A phenylalanine sits on a surface helix of AtoC, a protein from a Bacteroidota bacterium, among isoleucines, a methionine and several charged residues. That helix and its neighbouring loops form the site for our 82-residue minibinder. The structures and effects that follow are a model's predictions, plausible but untested by experiment.

The target, possibly one domain of AtoC: MLIDDNEIDNFINEKMIEGCAFADTVYVHTGGRSGLEFLQNVARIESAGPELIPGVIFLDINMPMMDGFQFLDEFDKLPEKIKSSTKIVILTTSINPVDLESAEKNKQVVAFMNKPLTREHLDSL

The starting binder: SAERRRANAEFEVNIATDVQKKFGPGNKSVMKVLKAIDKAGGDYKKAAKSVEKIVKKSGEKNKKVIAAFKYIIKVLKKAANQ

Folding the sequences together gives this model.
Amino acid sequence: MLIDDNEIDNFINEKMIEGCAFADTVYVHTGGRSGLEFLQNVARIESAGPELIPGVIFLDINMPMMDGFQFLDEFDKLPEKIKSSTKIVILTTSINPVDLESAEKNKQVVAFMNKPLTREHLDSL
Amino acid sequence: SAERRRANAEFEVNIATDVQKKFGPGNKSVMKVLKAIDKAGGDYKKAAKSVEKIVKKSGEKNKKVIAAFKYIIKVLKKAANQ
């Protein structure tokens, strides 16, 4: 799953994922609320298996309305079947020490990466 | 094939990255052009024709966007001749 308000970044990152065959399906959301609502809907499906629950979320922290840290706070409220099945990777244009420190404290966040997504990034996961 | 899919994805990544780096963040017209390239699936002659049609109909006046369109058409035509 890609969550980023920048449509060109989403296009670039989706094409990199496809080119590496990293995933069979890529969900693209231009806002944190949209991504969260998808996960909430999947959580309501009792038969929802690994094919519906995204294994990896690439999350931009610099988004209007719901930023990436607000998304992480709401994600933490989701049922354990979602949280235990999903890894979060922060994917952003700038890494500052405060954002890095804050992101490292969130146990769902497994990596912090600079845009654009690369083959080396995907191979590391 | 995986090799062809990788080559198409790398071309699309490179052209979109170069446009954003050289001409700034795109708009809906630039996204429409990028989507037309993707739909062409590596047929760069078809992509160039589709992009030229989009550009002619756009009525775009932003100088940076016009420059991005010219760059994209140039790259597509070069790729079509290889």

The binder approaches with its first two helices. Each mutant is made from the best design so far, the incumbent, and compared with it.

## Mutant 1: R6L

Is the binder predicted to attach better after R6L?

Result: Yes, it attaches better in the model. The binder's Arg6 lies close to the target's Arg119, positive beside positive. Leucine instead packs against the target's Gly19 and Arg119, and relief of that repulsion may explain the gain. Although binder Glu12 and Val13 lose touch with target Lys15, R6L is carried forward.

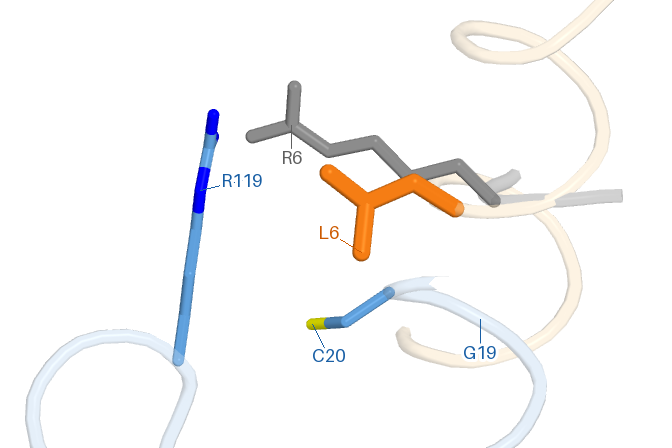
R6L near target Gly19, Cys20 and Arg119, with the old side chain gray, the new one orange and the target's residues blue. Dashes in these pictures mark polar contacts in a single prediction; only those that persist from model to model count as bonds in the text.

## Mutant 2: R5K and A16S

Which way does predicted binding move with R5K and A16S?

Result: Downward. In the binder's first helix, Arg5 rests against target Gly19, which the shorter lysine hardly reaches. Binder Ala16 lies against target Phe11 and Ile12, whereas serine keeps only Ile12. A hydroxyl may suit this greasy spot poorly, but either substitution could be responsible. Neither is kept.

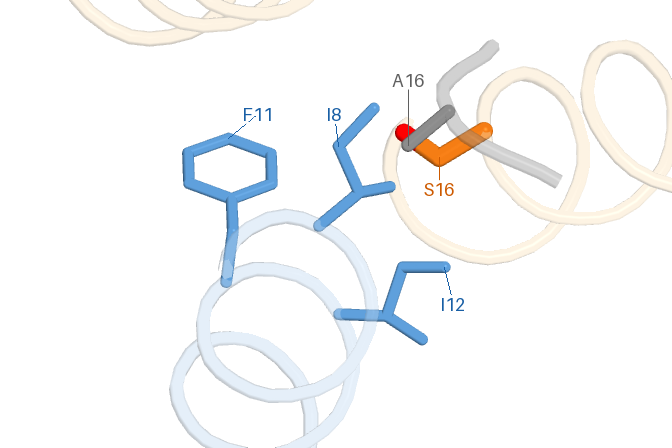
A16S beside target Ile8, Phe11 and Ile12.

## Mutant 3: T17I and M31E

What do T17I and M31E do to computed affinity?

Result: They lower it. Binder Thr17 only grazes target Ile12, while isoleucine reaches target Pro116. On the binder's second helix, Met31 covers target Glu7, Ile8 and Phe11; glutamate gives up Phe11 and sets a negative charge beside Glu7. Binder Glu12 gains a salt bridge to target Lys15, but binder Gln20 loses its hydrogen bond to target Asp9. Repulsion is a reasonable suspect, though the pair is not separated. The incumbent stays.

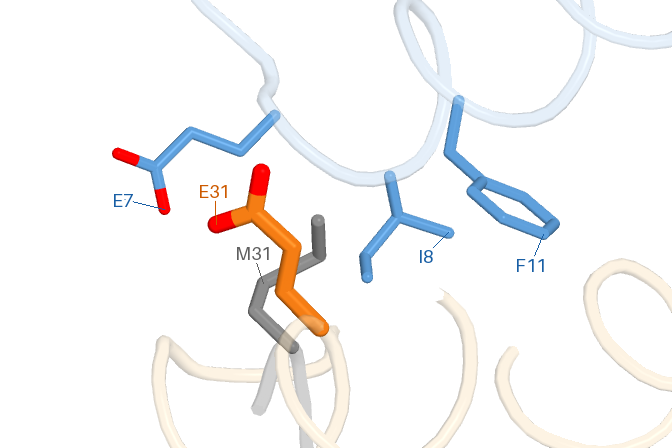
M31E beside target Glu7, Ile8 and Phe11.

## Mutant 4: E10L and M31L

Should we expect tighter or looser binding after E10L and M31L?

Result: Tighter, by prediction. Binder Glu10 scarcely meets target Met16, whereas leucine packs against it, a natural pairing of nonpolar side chains. Binder Leu31 keeps methionine's partners, target Glu7, Ile8 and Phe11. Binder Thr17 also settles against target Ile12 and Pro116, and binder Lys28 forms a salt bridge with target Glu7. The substitutions share the credit, and both join the incumbent.

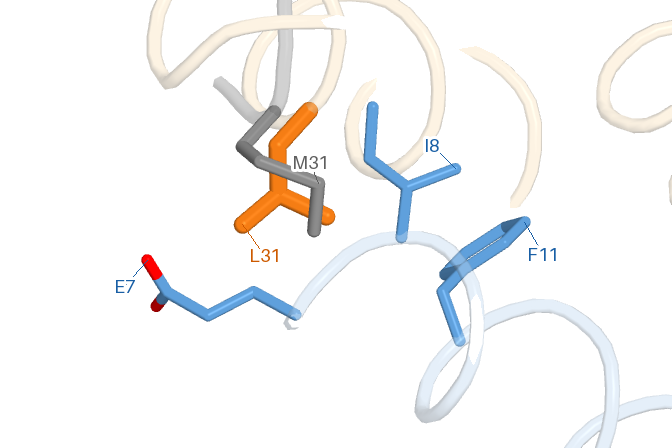
M31L against target Glu7, Ile8 and Phe11.

## Mutant 5: L31Q

Does the modelled binder hold on better after L31Q?

Result: No, it is predicted to attach far less well. Binder Leu31 covers target Glu7, Ile8 and Phe11, but with glutamine the model cannot place the binder reliably. Burying an amide against this largely nonpolar patch probably costs hydrogen bonds to water without replacing them. Leucine stays.

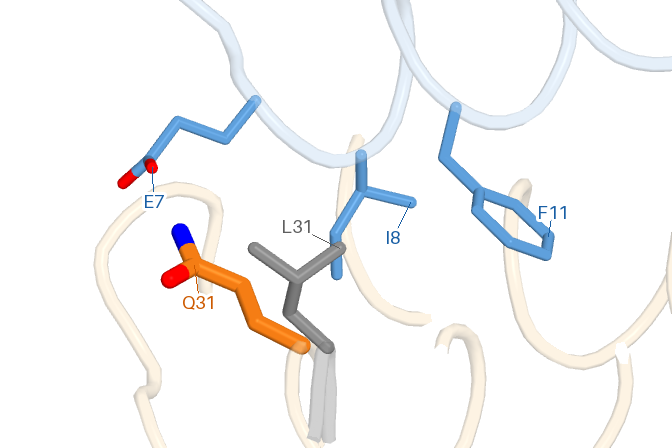
L31Q, laid onto the earlier design's pose, with target Glu7, Ile8 and Phe11.

## Mutant 6: Q20G

In which direction does Q20G shift computed binding?

Result: Downward. Binder Gln20 leans on target Ile8 and hydrogen-bonds to target Asp9. Glycine, with no side chain, makes no lasting contact, and its flexibility may also weaken the first helix. Glutamine is retained.

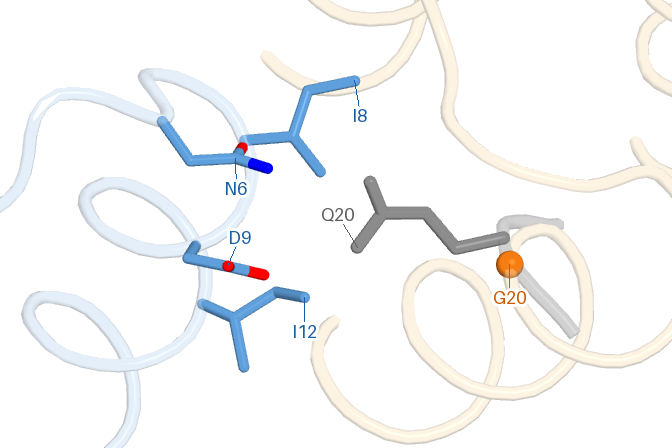
Q20G near target Asn6, Ile8, Asp9 and Ile12.

## Mutant 7: L31F

What does L31F do to predicted affinity?

Result: It leaves it about unchanged. Phenylalanine at binder position 31 meets the same target residues as leucine: Glu7, Ile8 and Phe11. The patch seems to accept nonpolar side chains of different shapes without rewarding extra bulk. The incumbent keeps leucine.

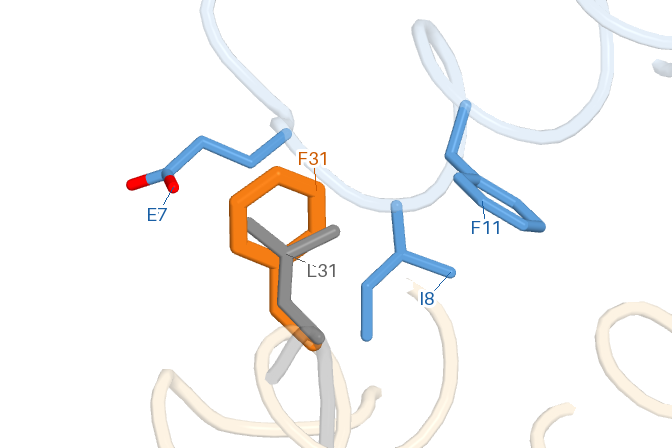
L31F against target Glu7, Ile8 and Phe11.

## Mutant 8: L6R

Tighter or looser in the model after L6R?

Result: Tighter, although this undoes the first substitution. Binder Leu6 touches target Gly19 and Arg119; the restored arginine lies against target Gly19 and Ala21, no longer crowding Arg119. Binder Ala9 picks up target Lys15 and Glu18, and binder Leu10 picks up Gly19. Meanwhile binder Val13, Leu31 and Leu34 let go of target Ile12, Phe11 and Ile8, respectively.

Why should the same residue fare differently now? E10L and M31L have arrived in between, and may allow a shifted seating that suits arginine. Arg6 is carried forward.

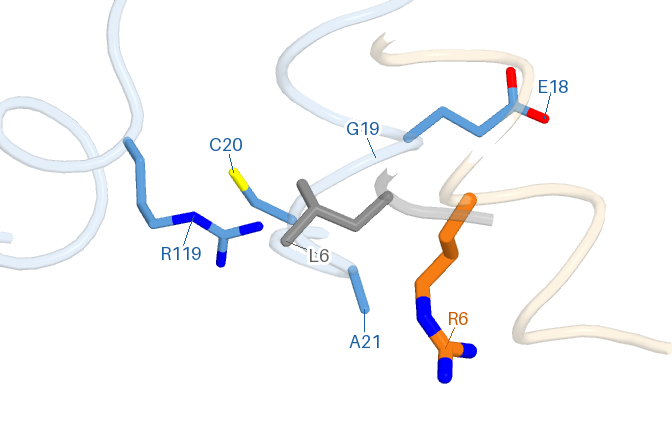
L6R among target Glu18, Gly19, Cys20, Ala21 and Arg119.

## Mutant 9: V13I and L34F

Is attachment predicted to improve with V13I and L34F?

Result: No, it becomes far worse. In the incumbent, binder Val13 sits against target Lys15 and Met16, and binder Leu34 against target Phe11. With both enlarged, no trustworthy arrangement of the complex emerges. Poor fit is conceivable, but we have no new contacts to inspect and cannot blame either substitution alone. Both are dropped.

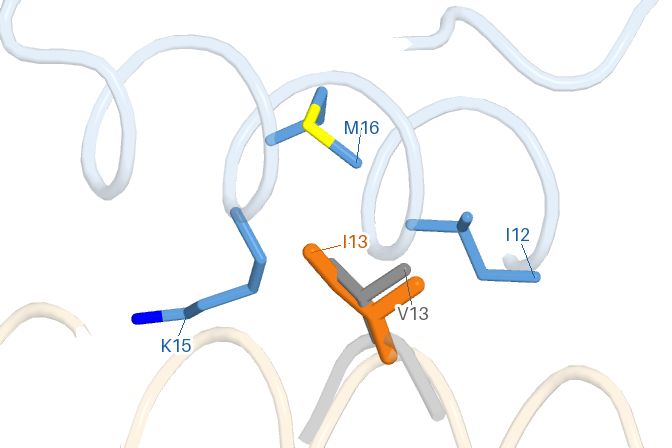
V13I with target Ile12, Lys15 and Met16.

## Mutant 10: L31K

Which direction does modelled binding take with L31K?

Result: Steeply downward. Binder Leu31 now touches target Glu7 and Ile8, and lysine might seem a good partner for the glutamate. Yet the model finds no dependable way to seat this mutant. As with glutamine, the likely lesson is that the position needs a nonpolar side chain. Leucine remains.

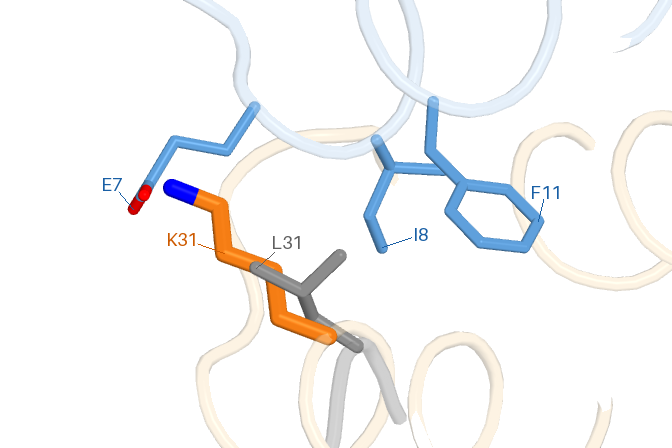
L31K, laid onto the earlier design's pose, with target Glu7, Ile8 and Phe11.

## Mutant 11: E12D

How does E12D affect expected affinity?

Result: It leaves it much the same. Binder Glu12 packs against target Phe11; the shorter aspartate touches both Phe11 and Lys15, and binder Leu31 regains Phe11. These added contacts bring no clear benefit, so glutamate stays.

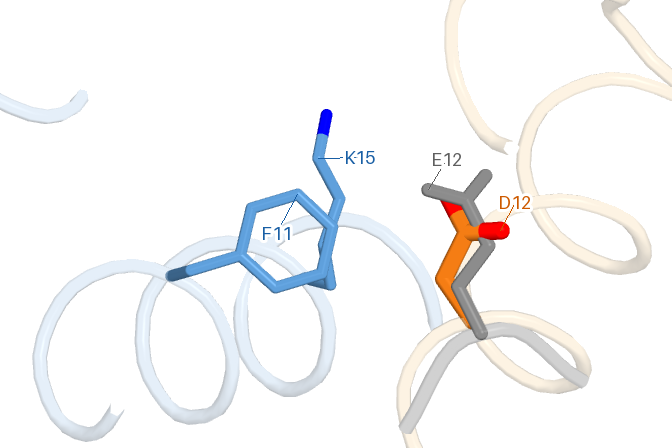
E12D beside target Phe11 and Lys15.

## Mutant 12: N27R and V30P

Is predicted binding tighter or looser after N27R and V30P?

Result: Looser. Asn27, in a binder loop, brushes target Ile8, while arginine finds no stable partner. Proline at binder position 30 keeps valine's contact with Ile8. Binder Ala16 gains target Phe11 and binder Gln20 bonds to target Asp9, but binder Thr17 loses target Ile12. Proline might disturb the second helix, though the contacts give no clear cause. Neither substitution is kept.

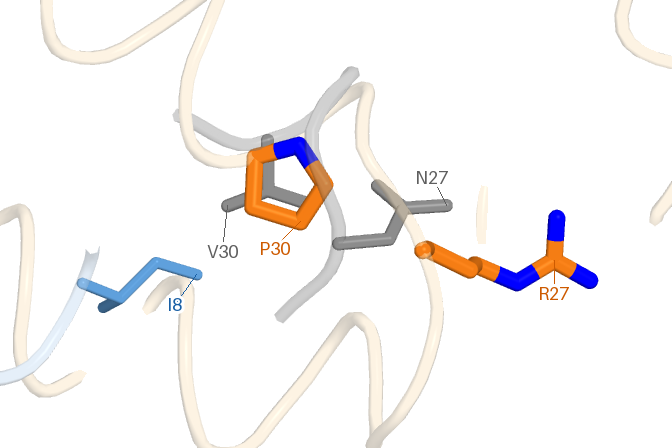
V30P and N27R near target Ile8.

## Mutant 13: R6I

Does R6I help the binder attach in the model?

Result: No, predicted attachment is far poorer. Binder Arg6 lies against target Gly19 and Ala21, whereas isoleucine only skims Gly19 and Arg119. Binder Ala9 loses target Lys15 and Glu18, and binder Leu10 loses Gly19. Binder Arg5 now packs on Gly19 and hydrogen-bonds to its backbone, and binder Val13 regains target Ile12, but this does not compensate. Since leucine once helped here, isoleucine's branching near the backbone may matter more than its greasiness. Arginine stays.

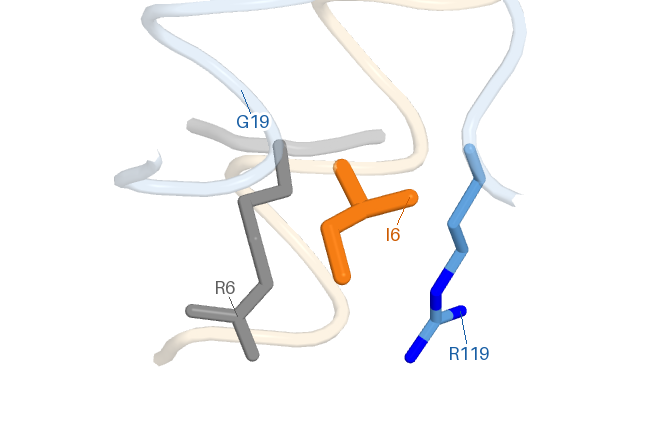
R6I near target Gly19 and Arg119, with the old binder laid onto the new pose.

## Mutant 14: E12M

Does computed binding move up or down with E12M?

Result: There is no real shift. Methionine at binder position 12 keeps target Phe11 and adds Lys15, while binder Leu31 regains Phe11, just as with aspartate. A negative charge therefore appears dispensable here. The incumbent is unchanged.

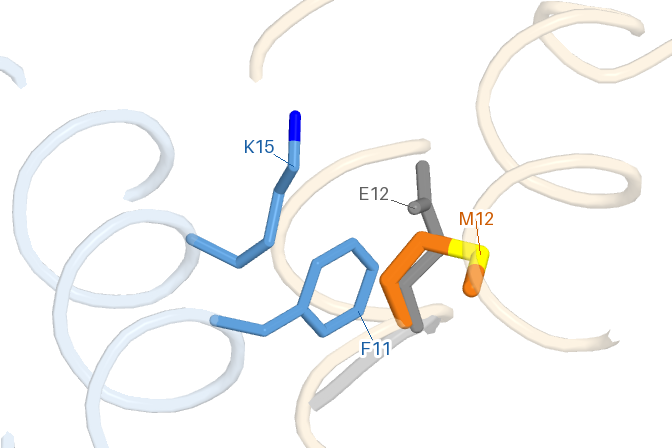
E12M beside target Phe11 and Lys15.

## Mutant 15: V13Y

What does V13Y do to modelled affinity?

Result: It raises it. Binder Val13 touches target Lys15 and Met16. Tyrosine packs against target Ile12 and Met16 and hydrogen-bonds to the backbone of Leu117, in a target loop. Binder Gln20 also gains Ile12. The ring probably helps by covering nonpolar surface while delivering its hydroxyl to a partner valine cannot reach. V13Y joins the incumbent.

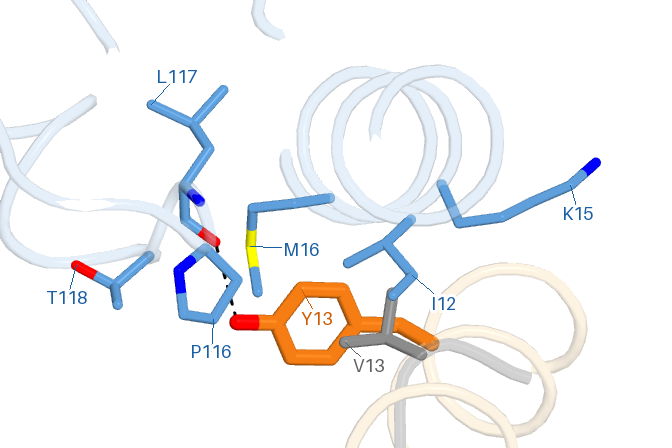
V13Y among target Ile12, Lys15, Met16, Pro116, Leu117 and Thr118.

## Mutant 16: A9Y

Tighter or looser, by prediction, after A9Y?

Result: Neither, really. Binder Ala9 meets target Lys15 and Glu18. Tyrosine keeps both and adds Gly19, while binder Tyr13 gains target Pro116. There is apparently room for a ring, but this polar edge may offer it little reward. Alanine stays.

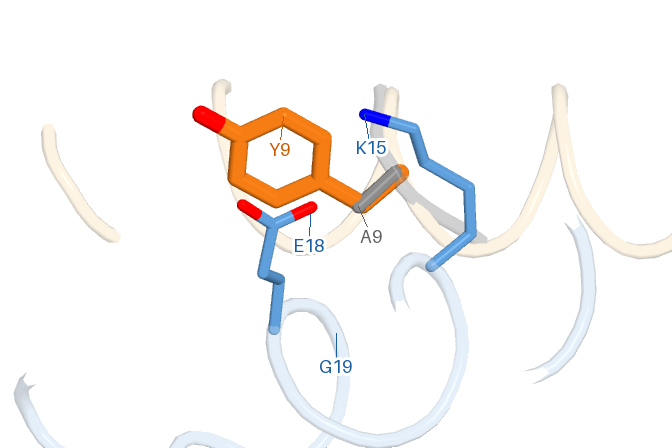
A9Y beside target Lys15, Glu18 and Gly19.

## What the target asks of a binder

The best design is mutant 15, which differs from the start by E10L, V13Y and M31L. It is predicted to bind far better, with a confidently modelled interface.

Its sequence: SAERRRANALFEYNIATDVQKKFGPGNKSVLKVLKAIDKAGGDYKKAAKSVEKIVKKSGEKNKKVIAAFKYIIKVLKKAANQ

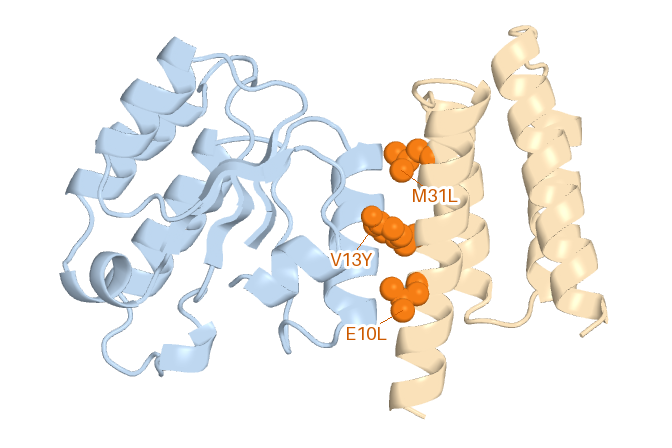
The whole final complex, with the target pale blue, the binder pale orange and the side chains that differ from the start as orange spheres.

The predictions favor nonpolar cover for the target's Ile8, Phe11, Ile12 and Met16. The binder's first helix supplies Leu10 against Met16, Ala16 against Phe11 and Ile12, and a tyrosine at 13 that both packs and bonds to the Leu117 backbone. Its second helix supplies Val30 and Leu31 against Ile8, and Leu34 against Phe11.

Polar binder residues complete the interface: Thr17 and Gln20 lean on target Ile12, and Glu12 and Asp38 form salt bridges with target Lys15. Binder positions 9 and 12 tolerate the alternatives tried. Position 6 depends on its surroundings, with arginine favored in the final setting, where it lies against target Gly19 and Ala21, clear of Arg119.

The predictions disfavor polar or charged side chains at binder position 31, where leucine and phenylalanine both serve. They also argue against glycine at 20, isoleucine at 6, and the combination of isoleucine at 13 with phenylalanine at 34.